Target, the HEPN domain-containing protein from Halomonas (the sequence may be one domain of it): MKQEDLQKLSEAILDMDSEAAYRSAISRSYYSAFHAIRELTSDAILDKAPQGSHAVLTAKLESQYGKAIAKHFHKMKRARNSADYDLHKTFFRKDATRMFSDRRFLLDQVAVVHKDLKDNKEEG

Starting binder, a nanobody numbered straight along its chain: DVQLQASGGGSVQAGGSLRLSCVASQNIVEDYPMGWYRQVPGSQRERVALIGSGFIEYAGSVEGRFTISRDNAKNSIYLQMNNLKPEDSAVYYCRALTIWNYWGQGTQVTVSS

The two are predicted to dock like this:
Amino acid sequence: MKQEDLQKLSEAILDMDSEAAYRSAISRSYYSAFHAIRELTSDAILDKAPQGSHAVLTAKLESQYGKAIAKHFHKMKRARNSADYDLHKTFFRKDATRMFSDRRFLLDQVAVVHKDLKDNKEEG
Amino acid sequence: DVQLQASGGGSVQAGGSLRLSCVASQNIVEDYPMGWYRQVPGSQRERVALIGSGFIEYAGSVEGRFTISRDNAKNSIYLQMNNLKPEDSAVYYCRALTIWNYWGQGTQVTVSS
Repeated sequence: MKQEDLQKLSEAILDMDSEAAYRSAISRSYYSAFHAIRELTSDAILDKAPQGSHAVLTAKLESQYGKAIAKHFHKMKRARNSADYDLHKTFFRKDATRMFSDRRFLLDQVAVVHKDLKDNKEEG
Repeated sequence: DVQLQASGGGSVQAGGSLRLSCVASQNIVEDYPMGWYRQVPGSQRERVALIGSGFIEYAGSVEGRFTISRDNAKNSIYLQMNNLKPEDSAVYYCRALTIWNYWGQGTQVTVSS
């Protein structure tokens, strides 16, 4: 199973068009992003840290990829926590599509920085 | 739109020093990794230095001679270049490492032997 499979599932779930579907789509999209980031940070570029919770990954992101991306990832985690555990809060379809946009931004931004860090490490 | 303005280039003899500055029009220097790159005509841009919140990296060819720094309050990064060599001659660019691909206009550095 690849992280992209979770995003594909998230997009399919969204078509069920219920609040439970919106919450589930948020969760699947978040974990697609989470696993993508874990793969990037475990490829020896950010080597030596213990395998991590969200907090460990957020610290790695801040150190190597910048404060804005780390804040963005933390905000995504908080949205997923709310969708998973806050049953008295109402979720809408737009909350799920916002998570999709957040995931795309996160992965695109990490890819820009990851390439420079990888190239720099190989040169140096 | 973010604008990056690089300055401080000039001509020096080998062994000399220059200090480059890059000012951002918006508050991005604290939030994203920033870098200095250089290019000679007919070649690809070469990364010289990167600075983030938890790291500083240099190209091997400049390590020990160049120092990158930042001033978040002024939305600026700097490149102190010491012991300059003719092979350091290039147009120097600053960049914010974002998906929006913010590059500054370059500043020319010329080192004569």

Everything said here about structure or binding was computed by a model; none of it was measured in a laboratory.

## Step 1: Y32N, P33V and L50F

Q: Three swaps are made together in the starting design, which is the first parent. Y32 and P33 sit in CDR1, the nanobody's first binding loop. Y32 lies against the target's A68 and Q109, and P33 against its Y65 and V113. L50, at the edge of CDR2, only grazes the target's D116. What happens when they become asparagine, valine and phenylalanine?

A: Predicted binding is unchanged, and the parent stays as it was. N32 keeps only a light touch on A68, and V33 holds Y65 but not V113. F50, in contrast, now rests on D116 and L117. Perhaps the larger greasy side chain at 50 makes up for what is lost in CDR1, but the three swaps are not separated here.

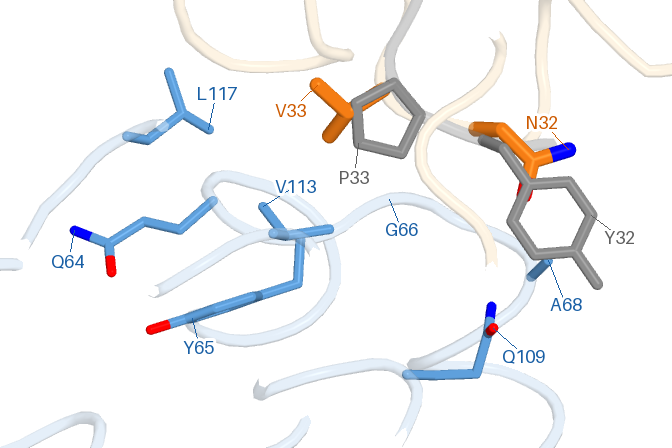
Y32N and P33V near the target's Y65, A68, Q109 and V113, with the old side chains in gray, the new ones in orange and the target's residues in blue. Throughout, dashed lines are the polar contacts of just the one model drawn; only those that persist from model to model count as bonds in the text.

## Step 2: P33A

Q: Now P33 changes alone. In the parent its ring sits against the target's Y65 and V113. Can alanine, the smaller residue, do the same job?

A: Predicted binding is greatly reduced, so P33 stays. The model no longer settles on a dependable placement for the binder, which leaves no new contacts to read. A likely reason is size: alanine offers less greasy surface to Y65 and V113 than proline, or than the valine of step 1.

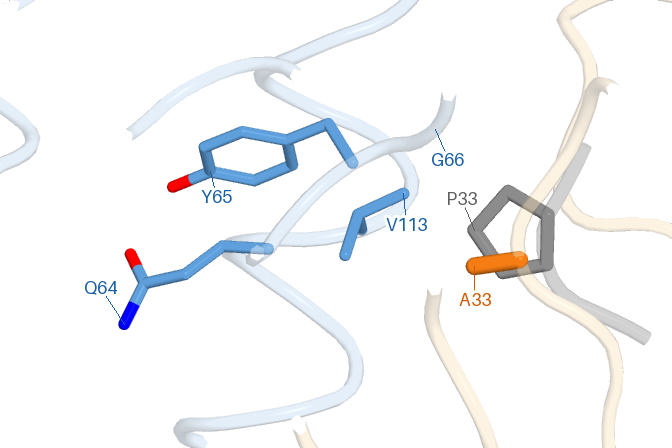
P33A beside the target's Y65 and V113.

## Step 3: T98F

Q: T98 is in CDR3, the third loop, between two residues that touch the target firmly. T98 itself makes only slight contact with the target's Q109 and V112. What does a large aromatic side chain do here?

A: There is a large drop in predicted binding, and the swap is not kept. The modelled complex loses its dependable arrangement. Phenylalanine is much bulkier than threonine, and there may be too little room for it against this part of the target.

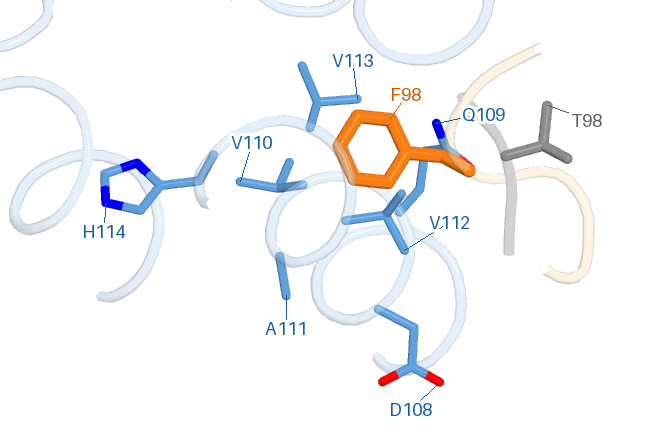
T98F laid onto the earlier design's pose, near the target's Q109 and V112.

## Step 4: G52A

Q: G52 lies in CDR2, the second loop, and has no lasting contact with the target. Alanine adds a single methyl group. Is that enough to matter?

A: Predicted binding is improved, and A52 becomes part of the parent. The new side chain rests against the target's Q64. Elsewhere, the binder's Y37 gains contact with the target's D116, to which it was already hydrogen-bonded. The small methyl group probably fills space that glycine left open.

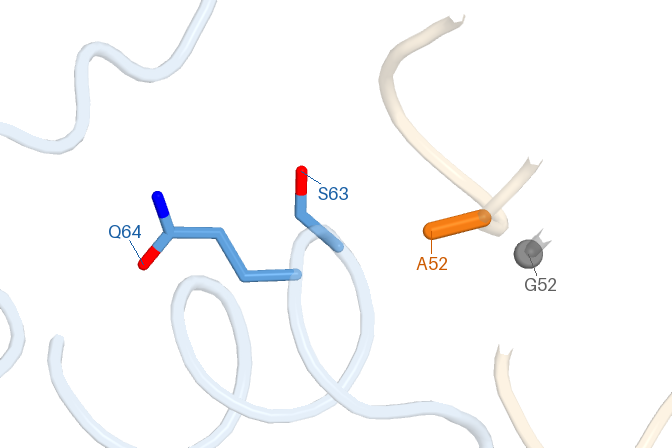
G52A near the target's S63 and Q64.

## Step 5: L97R

Q: In CDR3, L97 hydrogen-bonds through its backbone to the target's Q109, while its side chain lies on V113 and D116. Arginine could in principle pair with the acidic D116. Does it?

A: No such pairing can be read from the model, because the binder has no reliable placement. Predicted binding is greatly reduced, and L97 remains. Arginine is long and charged, which probably suits the greasy V113 poorly.

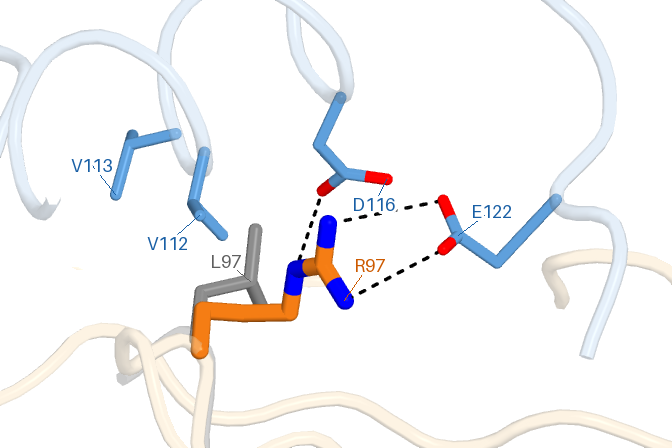
L97R near the target's V113 and D116.

## Step 6: R95W

Q: R95, also in CDR3, forms a salt bridge with the target's D116. Tryptophan is large and can make broad contacts, but it carries no charge. How does the trade turn out?

A: The parent keeps its arginine, since predicted binding is greatly reduced. Once more, the model finds no trustworthy pose. Tryptophan cannot replace the salt bridge, and the loss of that charge pairing is the likeliest explanation.

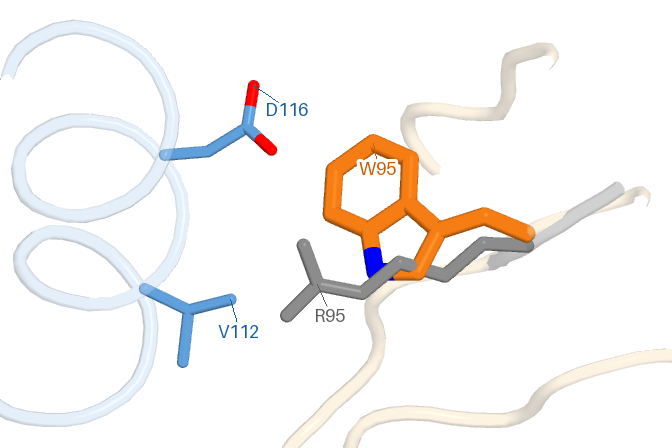
R95W laid onto the earlier design's pose, near the target's V112 and D116.

## Step 7: Y32F

Q: Y32 returns, this time alone. It lies against the target's A68 and Q109. Phenylalanine keeps the aromatic ring and drops the hydroxyl group. Does the hydroxyl matter?

A: Apparently not: predicted binding is unchanged, and the parent keeps tyrosine. F32 rests on the same two target residues, A68 and Q109. This suggests that the ring does most of the work at this position.

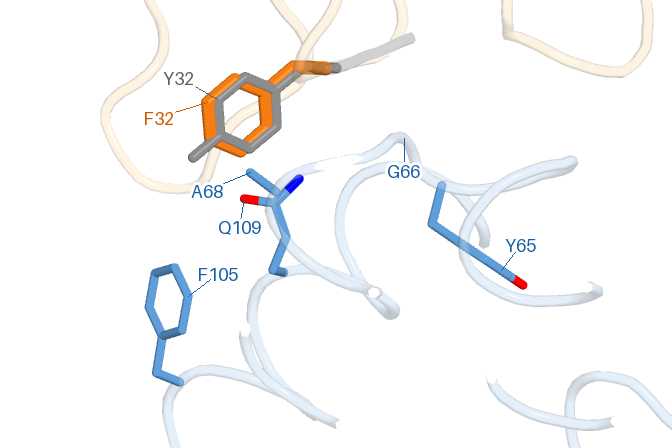
Y32F near the target's A68 and Q109.

## Step 8: D31L

Q: D31 in CDR1 is joined backbone to backbone with the target's K67 and A68, and also lies against A68. Leucine removes the negative charge. What becomes of this contact?

A: Predicted binding is unchanged, and D31 stays in the parent. L31 keeps the backbone hydrogen bonds to K67 and A68, though not the contact against A68. The binder's Y37 and R47 also lose some contact, with D116 and N120 respectively. As the backbone bonds do not depend on the side chain's charge, their survival may explain the steady result.

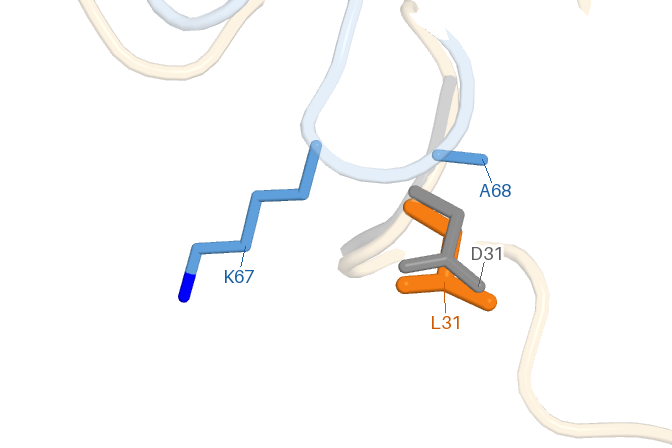
D31L near the target's K67 and A68.

## Step 9: L50I

Q: In the current parent, L50 of CDR2 lies against the target's L117. Isoleucine has the same number of atoms and is just as greasy, but is branched differently. Is it an even exchange?

A: Predicted binding is reduced, so leucine is retained. I50 makes only faint contact with D116 and L117. The different shape of the side chain probably costs it some of the greasy contact with L117.

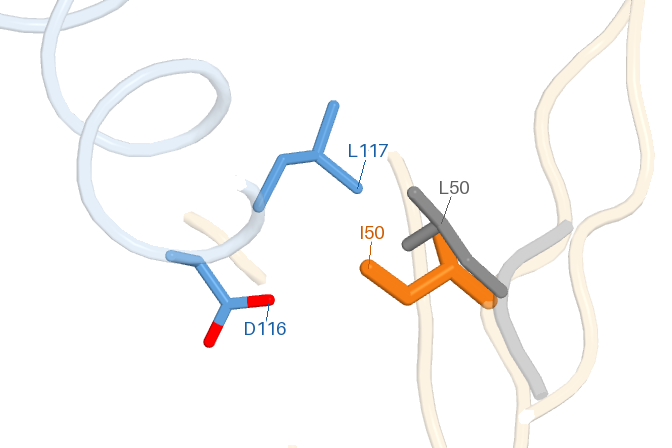
L50I near the target's D116 and L117.

## Step 10: T98Y

Q: T98 is still making slight contact with the target's Q109 and V112. Tyrosine is about as bulky as the phenylalanine of step 3, but it has a polar hydroxyl group. Does that change the answer?

A: It does not. The fall in predicted binding is again large, the binder again lacks a dependable pose, and T98 stays. With two aromatic residues giving the same result, bulk looks like the shared problem.

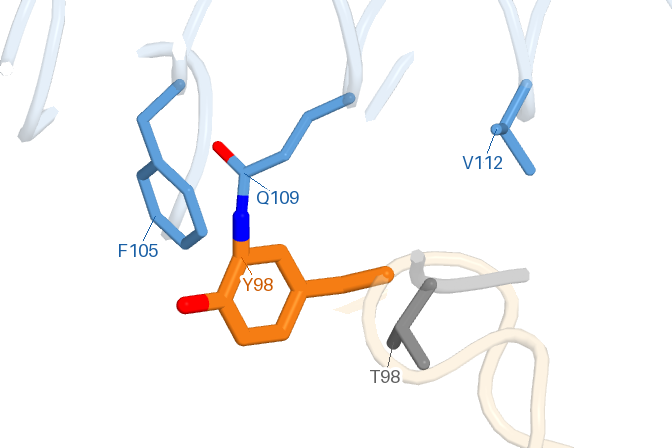
T98Y near the target's F105, Q109 and V112.

## Step 11: Y32H, P33I and W100Y

Q: Three swaps arrive together. Y32 touches the target's A68 and Q109, P33 its Y65 and V113, and W100, late in CDR3, its F105. Can histidine, isoleucine and tyrosine take over?

A: Predicted binding is greatly reduced, and all three swaps are dropped. No reliable pose remains to show where the new side chains would go. The set includes a smaller aromatic in place of W100, which may weaken the contact with F105, but the result cannot be pinned on any one swap.

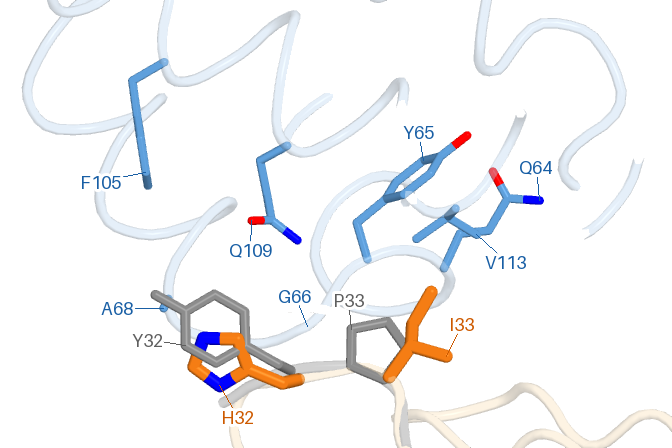
Y32H and P33I laid onto the earlier design's pose, near the target's Y65, A68, Q109 and V113.

## Step 12: F55S

Q: F55 in CDR2 lies against the target's Q64. Serine is small and polar, so it gives up most of that surface. Is the phenylalanine worth keeping?

A: Predicted binding is improved without it, and S55 joins A52 in the parent. The serine side chain hydrogen-bonds to the backbone of the target's S63. In CDR1, D31 gains a salt bridge with K71 and P33 reaches G66, while D31's contact with A68 and Y37's packing against D116 are lost. A small polar side chain probably suits this polar stretch of the target better than a greasy ring.

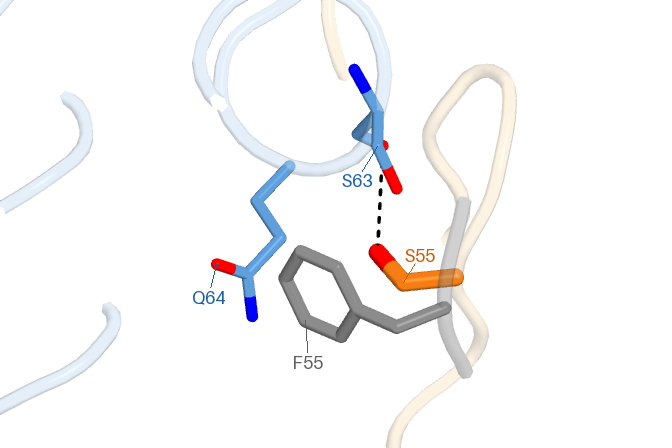
F55S near the target's S63 and Q64.

## Step 13: I99P

Q: I99 in CDR3 lies against the target's F105, D108 and Q109, and its backbone hydrogen-bonds to Q109. What does proline keep of this?

A: It keeps the contacts with D108 and Q109, but loses F105 and the backbone hydrogen bond. Predicted binding is reduced, and the parent holds on to I99. Y32 does gain contact with F105, while P33 lets go of V113 and S55 loses its bond to S63. The missing backbone bond to Q109 is a plausible cause.

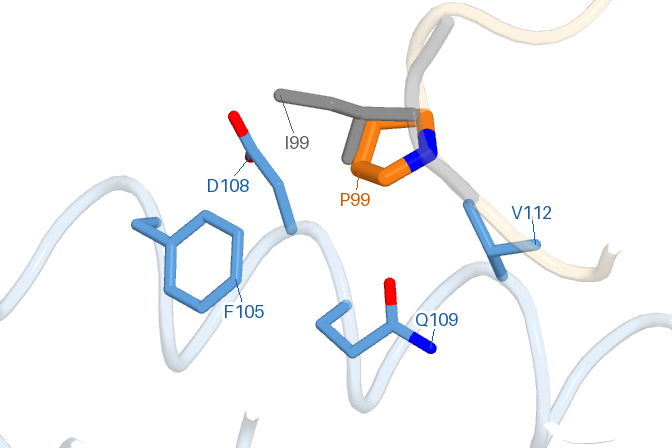
I99P near the target's F105, D108 and Q109.

## Step 14: L97Y

Q: L97 is tested again, with its backbone bond to the target's Q109 and its side chain on V113 and D116. Tyrosine is uncharged, unlike the arginine of step 5, but larger than leucine. Does it fit?

A: Predicted binding is greatly reduced, and L97 stays. This time there is a pose to read, and the binder has shifted in it. Y97 sits on D116 and L117, without the bond to Q109 or the contact with V113. Y32 loses Q109, P33 loses V113, and Y37 loses its hydrogen bond to D116. Tyrosine is probably too large to take leucine's place against V113.

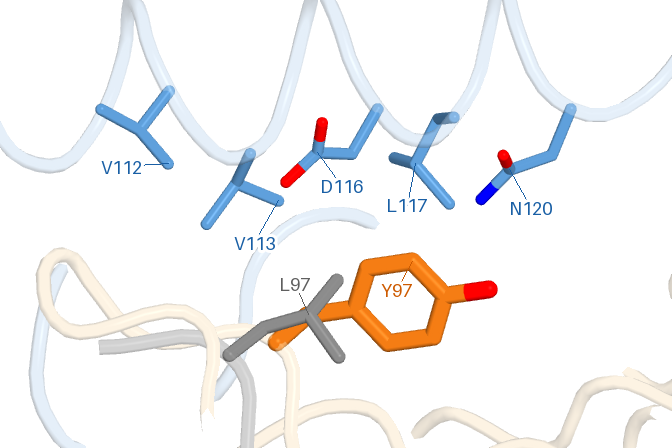
L97Y near the target's V113, D116 and L117.

## Step 15: D31Y, Y32N and I99F

Q: Another trio. D31 has its backbone bonds to the target's K67 and A68 and its salt bridge with K71; Y32 touches A68 and Q109; I99 touches F105, D108 and Q109 and bonds to Q109 through its backbone. What do tyrosine, asparagine and phenylalanine do?

A: The drop in predicted binding is large, and the parent is kept. Y31 preserves the backbone bonds and lies on K67, but the salt bridge is gone. N32 makes only light contact. F99 covers F105, D108, Q109 and V112, yet lacks the backbone bond to Q109, as proline did in step 13. That loss may contribute, though the trio cannot be untangled.

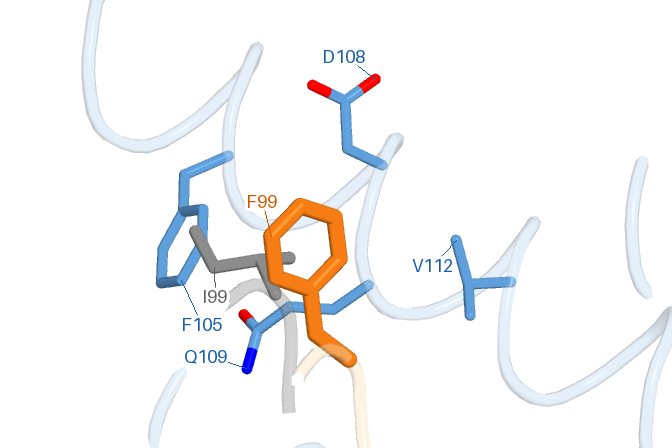
I99F near the target's F105, D108, Q109 and V112.

## Step 16: Y32F, L50I and A59I

Q: Two familiar swaps meet a new one. Y32 lies on the target's A68 and Q109, L50 only grazes L117 in this parent, and A59, at the end of CDR2, has no steady contact. What does the combination do?

A: Predicted binding is improved, and all three swaps are carried forward. F32 keeps A68 and Q109, I50 now rests on D116 and L117, and I59 lightly meets N120. D31's salt bridge with K71 and L97's contact with D116 disappear. More greasy contact around L117 may help, but credit belongs to the set: in earlier parents, Y32F alone changed nothing and L50I alone did harm.

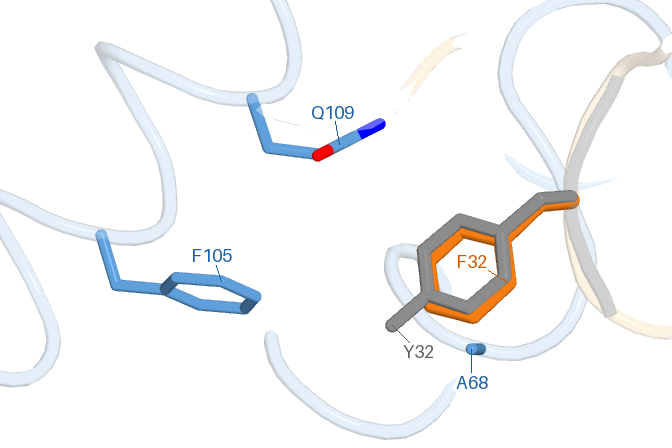
Y32F near the target's A68, F105 and Q109.

## The final design

The best design is the one from step 16. It differs from the start by Y32F, L50I, G52A, F55S and A59I, and its predicted binding is greatly improved over the start.

Final binder: DVQLQASGGGSVQAGGSLRLSCVASQNIVEDFPMGWYRQVPGSQRERVAIIASGSIEYIGSVEGRFTISRDNAKNSIYLQMNNLKPEDSAVYYCRALTIWNYWGQGTQVTVSS

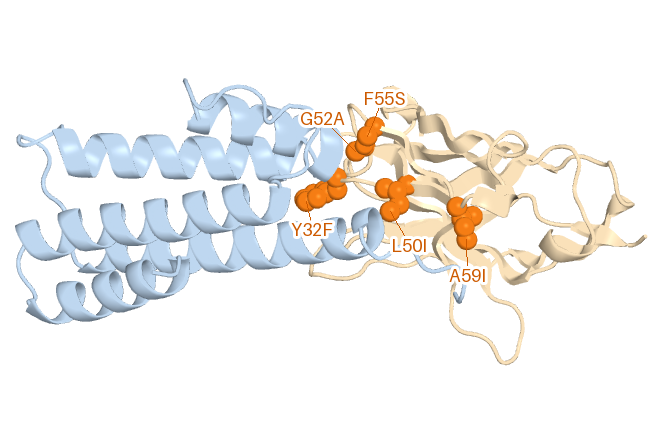
The whole final complex, with the target in pale blue, the binder in pale orange and the side chains that differ from the start as orange spheres.

## What this target wants from a binder

The predictions favor a binder whose CDR3 carries much of the interface. Position 95 needs a positive charge to pair with the target's D116. Position 97 favors leucine against V113; both arginine and tyrosine fare badly there. Position 98 should stay small, as either large aromatic costs a great deal. Position 99 favors isoleucine, with its backbone bonded to Q109, and W100 is best left facing F105, though it was changed only within a group.

In CDR1, position 32 favors an aromatic ring on A68 and Q109, with or without a hydroxyl group. Position 33 needs more greasy bulk than alanine, and proline is the safest choice. Position 31 tolerates the loss of its charge while its backbone bonds to K67 and A68 remain. E30, never varied, forms a salt bridge with K67 in the final model.

In CDR2, small side chains do well near S63 and Q64: alanine at 52 and serine at 55. Position 50 should be greasy, facing D116 and L117, but whether isoleucine suits it seems to depend on its surroundings.

The main things to avoid are bulk at 98, loss of charge at 95, and swaps at 97 or 99 that give up the backbone bond to Q109.